# Substitutions in a minibinder against an ascorbate-specific PTS EIIA component

Target, the ascorbate-specific PTS system EIIA component from Leptotrichiaceae: MLKEIIREKNYAFYTSASSWEDALRKSCQALVDNKVVSDKYSEEVIECIKKYGPYIVIEPGIAMPHSTEQGENVYNTKISFTKFEEPVKFDDENEATLFFTLASKDKEVHIENIQKLMEVLLNDELKEELFKINNIEDLKKLSEKYDI

Starting binder, a 71-residue minibinder: SLKEKMIKKSADAKDEKELKKIMIEILREELIKIAESDVDEEEKPIAYHALVKKFLRAYKEFKEIMKKRQQ

Predicted starting complex, target first:
């Protein structure tokens, strides 16, 4: 998973976001730049969160942004990684610094990406180290260390 | 139920590596069921996230149970 993110440059690092909406726009930007999604994809995710609440927060500090698979705003199936140094707050109970953004066109590949993400998140040491990184060179070191 | 499947299939896991493999296979099966379901496409992301949250919590519980067995 991390090797692919690094190779394809589906990553970004920020100090902070001005709001959770800004964080989602920033979290989708690498996928926009790489023509995986349109620049309207983040607005779809934002509207989903407004409708359903911050369902994207899957563990303390970790978000998995995802919109609908039928959207005309998705051109390919990829996952991206975005890190904010300062916590992004959605509400009093939900915040994150690690954002794994999912774009889905192919359902089989999408399921594989979720599985690969779970392999990362089930590794307590790797997960702890991911919270400490602040640049791409740190991410490359972790990818090499864990061969993932 | 997801928890019942995890209990049944993970009962023979001898270490964390084997537990992880078994539970990820169960997760894949449940993800496929959502993908192939008649749930509205707009709602499928919500179902995937709910499943992922349950999976992560369940794995943490079973890992703790396994640690206690080794004590």
């Amino acid at each position: 998973m991390l090797k692919e993110i690094i190779r394809e440059k589906n990553y970004a690092f920020y100090t902070s976001a001005s709001s959770w909406e800004d964080a989602l726009r920033k979290s989708c930007q690498a996928l926009v730049d790489n023509k995986v999604v349109s620049d309207k994809y983040s607005e779809e995710v934002i509207e989903c969160i407004k409708k359903y609440g911050p369902y994207i927060v899957i563990e303390p500090g970790i978000a998995m942004p995802h919109s609908t698979e039928q959207g005309e705003n998705v051109y390919n199936t990829k996952i991206s990684f975005t890190k904010f140094e300062e916590p992004v707050k959605f509400d009093d109970e939900n915040e994150a610094t690690l954002f794994f953004t999912l774009a889905s066109k192919d359902k089989e590949v999408h399921i594989e990406n979720i599985q690969k993400l779970m392999e990362v998140l089930l590794n307590d040491e790797l997960k702890e180290e991911l919270f400490k990184i602040n640049n791409i060179e740190d991410l490359k070191k972790l990818s090499e260390k864990y061969d993932i | 139920s997801l928890k019942e499947k995890m209990i049944k299939k993970s009962a023979d896991a001898k270490d964390e590596k084997e537990l992880k493999k078994i539970m990820i296979e169960i997760l894949r099966e449940e993800l496929i069921k959502i993908a192939e379901s008649d749930v509205d496409e707009e709602e499928k992301p919500i179902a995937y996230h709910a499943l992922v949250k349950k999976f992560l919590r369940a794995y943490k519980e079973f890992k703790e149970i396994m640690k206690k067995r080794q004590q």

The site comprised a helical face of the target, from Lys107 to Asp124, and the neighboring stretch from Lys51 to Gln70, much of it in loops. The binder met it with helices 2 and 3 and their connecting loop. All structures and outcomes came from a structure prediction model, and real binding may differ.

## Trial 1: Y59T

Y59T, in binder helix 3, was expected to make little difference, and the starting design was kept. Threonine touched target Leu122 as tyrosine had, suggesting that this contact did not need an aromatic ring.

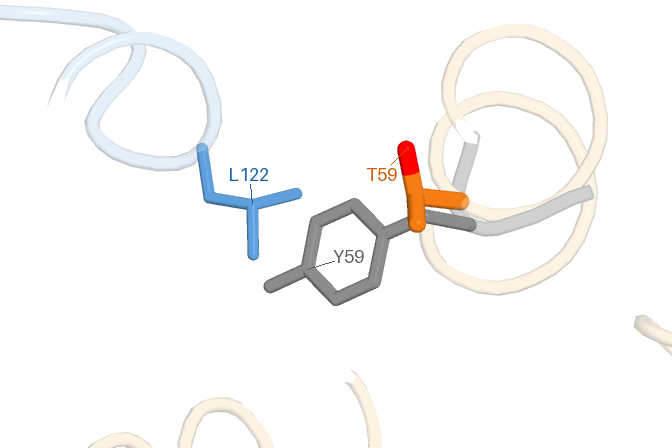
Y59T beside target Leu122, with the old side chain gray, the new one orange and target residues blue. Only one of the repeated predictions is pictured each time, with dashes for its possible hydrogen bonds; the text goes by what most predictions agree on, which may be fewer bonds.

## Trial 2: I46M

No real change was expected from I46M, and it was set aside. Early in helix 3, both isoleucine and methionine lay against target Tyr52 and Tyr55, whose rings apparently accepted either a branched or a flexible hydrophobic partner.

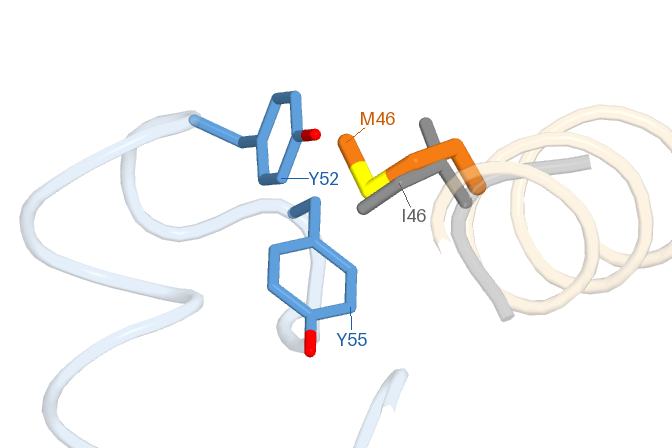
I46M with target Tyr52 and Tyr55.

## Trial 3: R28K

R28K, in helix 2, was expected neither to help nor to hurt, and was not retained. Arginine had touched target Ile111 and Gln115 and hydrogen-bonded to the latter. Lysine only rested against Gln115, so the hydrogen bond seemed dispensable.

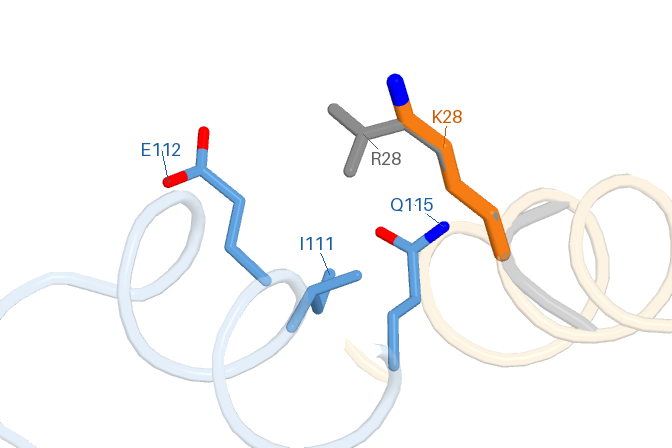
R28K with target Ile111, Glu112 and Gln115.

## Trial 4: E16F+P45I+Y59V

Together, E16F+P45I+Y59V had no clear expected effect and were left behind. Phe16, in binder helix 2, only grazed target Leu122, as glutamate had. In helix 3, Ile45 kept proline's contacts with target His66, Ser67 and Thr68 and added Tyr55, while Val59 still reached Leu122.

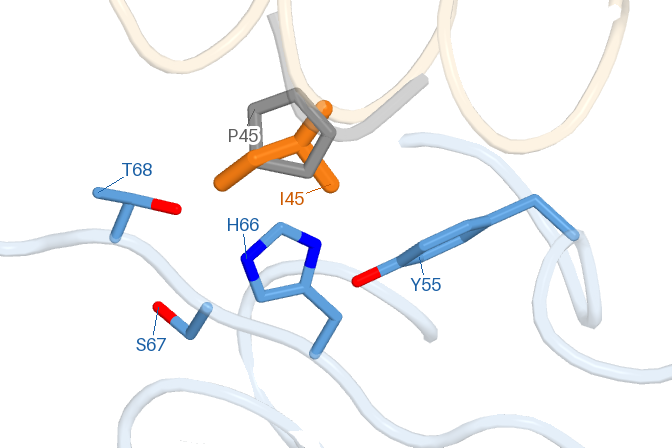
P45I with target Tyr55, His66, Ser67 and Thr68.

## Trial 5: K63R

The expectation for K63R was neutral, so lysine stayed. Late in helix 3, arginine supplied the same positive charge and preserved the salt bridge to target Asp124.

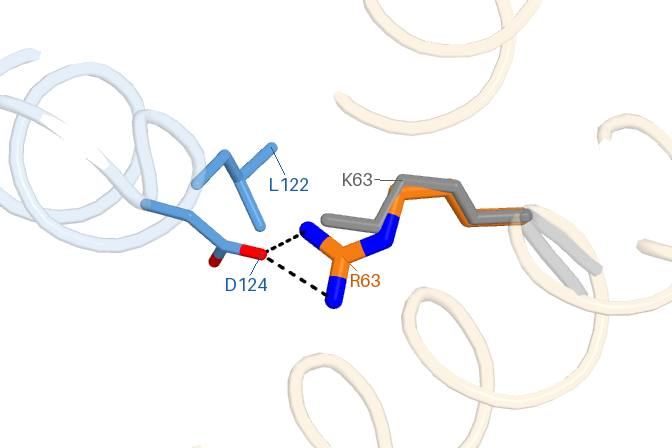
K63R with target Leu122 and Asp124.

## Trial 6: I32Y+I46L+L56N

I32Y+I46L+L56N was expected to hurt and was discarded. Binder Tyr32, in helix 2, kept the contact with target Ile111, and Leu46 kept those with target Tyr52 and Tyr55. In helix 3, however, Leu56 had nestled among target Ile58, Glu59, Met118 and Leu121, whereas asparagine only hydrogen-bonded to Glu59. Lost hydrophobic packing was the likeliest cause, although L56N was not tried alone.

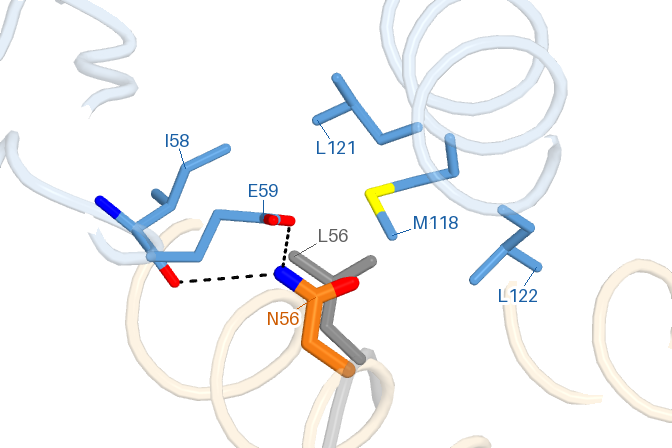
L56N with target Ile58, Glu59, Met118, Leu121 and Leu122.

## Trial 7: E41D

With E41D, in the binder's loop, the expected outcome hardly moved, and the starting design remained. The shorter aspartate still touched target Gln70 but lost glutamate's salt bridge to Lys107, which apparently contributed little.

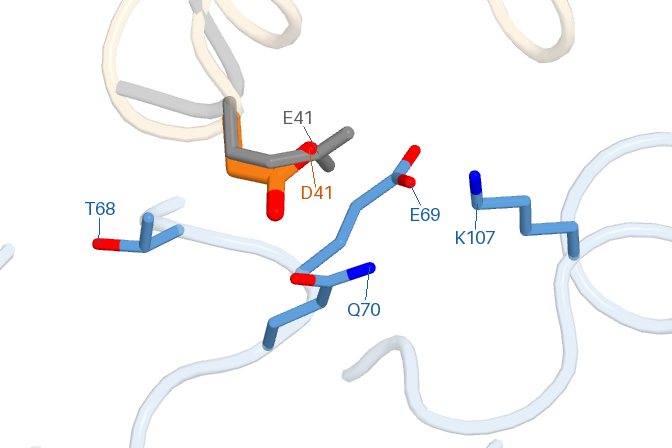
E41D with target Thr68, Glu69, Gln70 and Lys107.

## Trial 8: A35V

A35V, late in helix 2, brought no expected gain or loss and was not adopted. A backbone hydrogen bond to target Lys107 gave way to valine packing against Lys107 and Ile111, perhaps an even exchange.

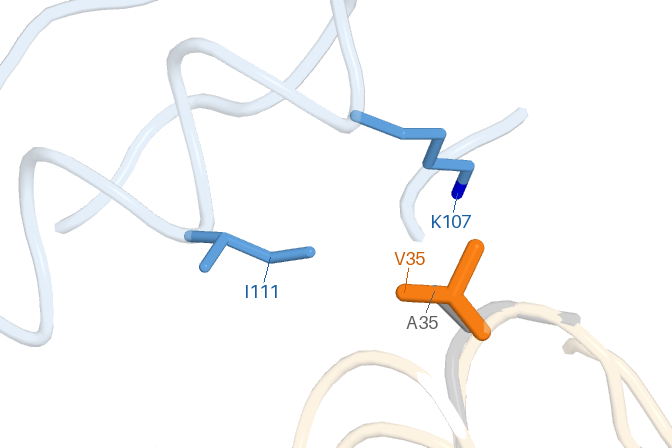
A35V with target Lys107 and Ile111.

## Trial 9: F55P

F55P was expected to hurt, so phenylalanine was retained. Its ring had covered target Met118 and Leu122, but proline reached only Met118, and binder Leu56 lost touch with target Ile58. Proline lacks a backbone amide hydrogen, so it may have disturbed helix 3 as well as removing hydrophobic bulk.

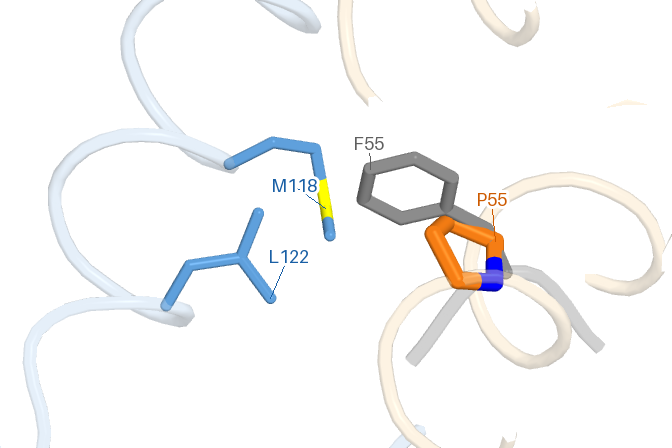
F55P with target Met118 and Leu122.

## Trial 10: I24L+E41G+H49N

I24L+E41G+H49N was expected to help and became the best design so far. Binder His49, in helix 3, had lain against target Tyr55, Ile56, Met64 and His66, hydrogen-bonding to the Met64 backbone. Asparagine kept that bond, added bonds to the Tyr55 backbone and to His66, and touched Tyr55 and Ile58. Its compact amide, both donor and acceptor, plausibly suited these loops.

In helix 2, Leu24 kept isoleucine's contact with target Leu122 and made a backbone hydrogen bond to Gln115. Binder Gly41 gave up target Gln70 and Lys107, merely brushing Thr68 and Glu69. No substitution could be credited individually.

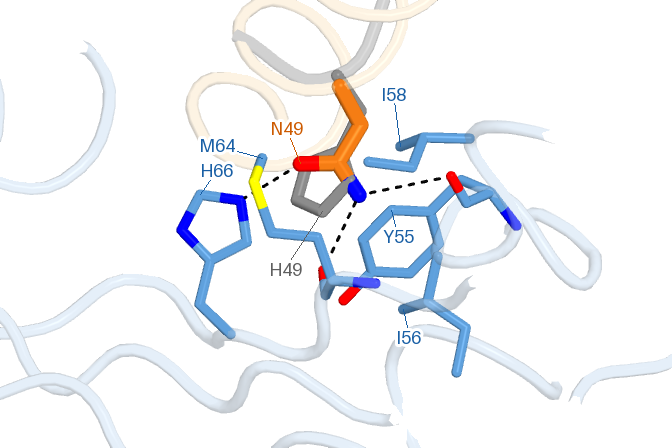
H49N with target Tyr55, Ile56, Ile58, Met64 and His66.

## Trial 11: K63Y

Against the new best design, K63Y was expected to change little and was not kept. The uncharged tyrosine lost the salt bridge to target Asp124 and found no lasting partner, suggesting that this ion pair was optional.

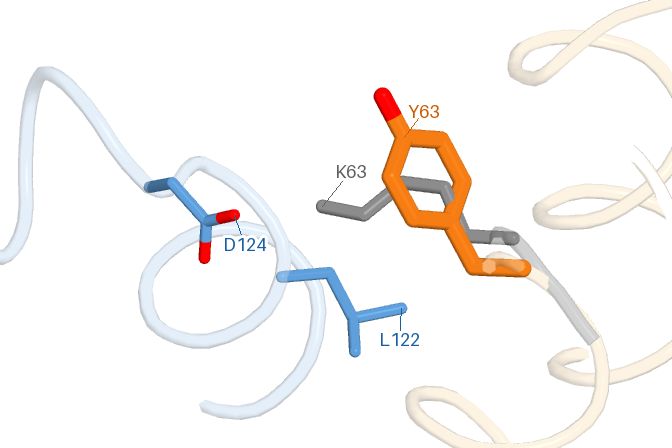
K63Y with target Leu122 and Asp124.

## Trial 12: L31F+Y48F+N49D

The combination L31F+Y48F+N49D was expected to hurt and was dropped. Binder Phe31, in helix 2, met target Ile111 and Ile114 as leucine had. In helix 3, Phe48 kept target His66 but lost tyrosine's contacts with His110 and Ile114. Binder Asp49 still bonded to His66 but lost the bonds to the target's Tyr55 and Met64 backbone, perhaps because a carboxylate cannot donate hydrogen bonds. Either loss could have contributed.

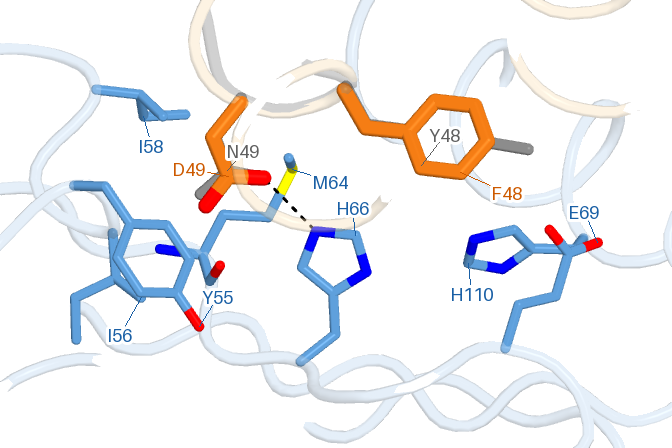
N49D and Y48F with target Tyr55, Ile56, Ile58, Met64, His66, Glu69 and His110.

## Trial 13: R28A

Neither benefit nor harm was expected from R28A, and arginine stayed. Alanine lost the contact with target Ile111 and only skimmed Gln115, implying that arginine had added little.

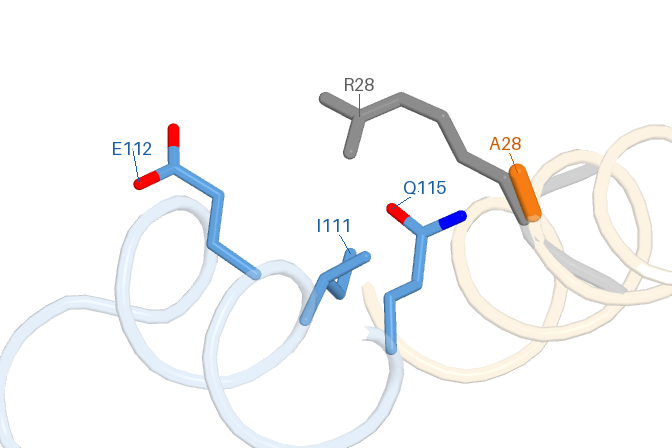
R28A with target Ile111, Glu112 and Gln115.

## Trial 14: R28M+E36D+E42N

R28M+E36D+E42N was expected to be roughly neutral and was not carried forward. Binder Met28 added target Gln115 to the Ile111 contact. Asp36, late in helix 2, formed a salt bridge to target Lys107 where glutamate had lacked a regular partner. In the binder's loop, Asn42 traded a salt bridge to target Lys51 for a hydrogen bond to Thr68. These changes may have offset one another, or each mattered little.

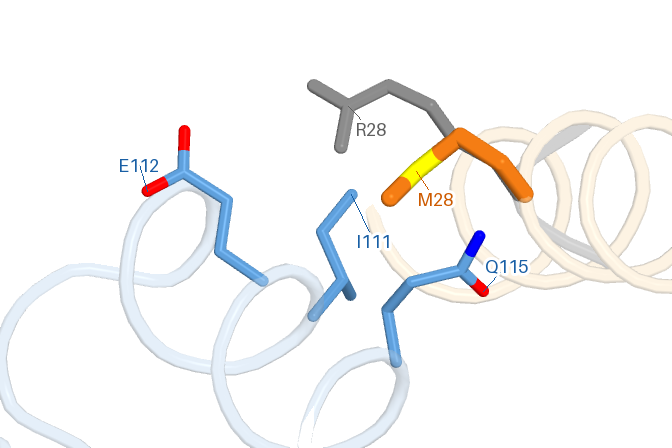
R28M with target Ile111, Glu112 and Gln115.

## Trial 15: E42R

E42R left the expected outcome about level and was set aside. Reversing the charge removed the salt bridge to target Lys51, and arginine only brushed Cys48 and Thr68. Binder Arg28 meanwhile paired with target Glu112, so either the lost bridge was minor or the new one compensated.

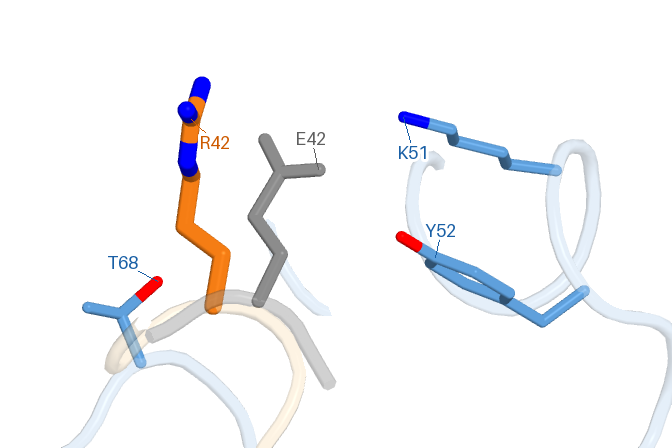
E42R with target Lys51, Tyr52 and Thr68.

## Trial 16: R28W

On its own, R28W was expected to help, and it was carried forward. Arginine had rested against target Ile111, whereas tryptophan spanned Ile111, Glu112 and Gln115. Binder Ala35 and Tyr48 also gained contact with Ile111, though Ile32 lost it. The broad, rigid ring probably covered this helical surface better than arginine, lysine, alanine or methionine had.

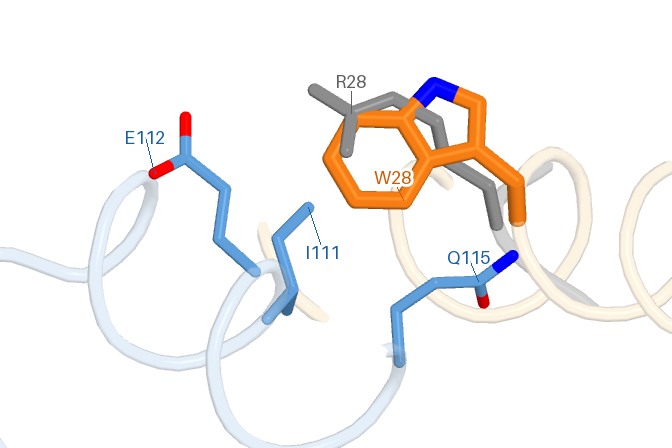
R28W with target Ile111, Glu112 and Gln115.

## Trial 17: L24S+V52R+K63D

L24S+V52R+K63D was expected to hurt severely and was discarded. The binder took a different pose, in which Ser24 had lost leucine's contacts along the target helix and Asp63 lacked the salt bridge to target Asp124. Binder Val52, in helix 3, had sat among target Ile58, Met64 and Met118, whereas arginine hydrogen-bonded to Asn94 and the Val57 backbone. A long, charged side chain probably fitted that hydrophobic patch poorly, but the other substitutions may have shared the blame.

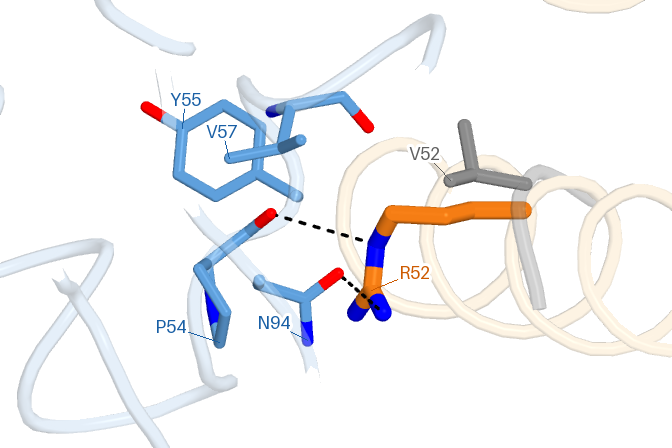
V52R with target Pro54, Tyr55, Val57 and Asn94, the old binder laid onto the new pose.

## The best design

The best design overall carried I24L+R28W+E41G+H49N. It was expected to improve on the starting binder, and its interface was predicted with confidence.

Final sequence: SLKEKMIKKSADAKDEKELKKIMLEILWEELIKIAESDVDGEEKPIAYNALVKKFLRAYKEFKEIMKKRQQ

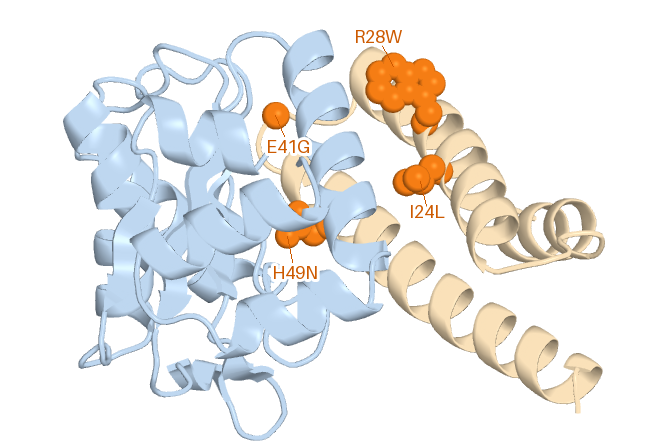
The final complex, with the target pale blue, the binder pale orange and side chains that differ from the start as orange spheres.

## What the predictions favored for this target

The predictions favored a hydrophobic center, with binder Val52 and Leu56 against target Ile58 and Met118, and binder Leu24, Leu27 and Leu31 along the target helix. Binder position 55 did better with phenylalanine than proline, and position 28 did best with tryptophan over target Ile111, Glu112 and Gln115.

Toward the target's loops, the favored design used a neutral amide, Asn49, to bond with His66 and the Tyr55 and Met64 backbone, and Tyr48 to link His66 with the target helix. Support for these choices, and for Leu24, Val52 and Leu56, came from combined substitutions only.

The periphery was more tolerant: binder position 46 accepted isoleucine or methionine, position 59 accepted smaller side chains, and salt bridges from positions 41, 42 and 63 could each be lost with little expected cost. The predictions argued against proline in the middle of helix 3 and, less directly, against polar or charged replacements at 24, 52 and 56 and against Phe48 together with Asp49.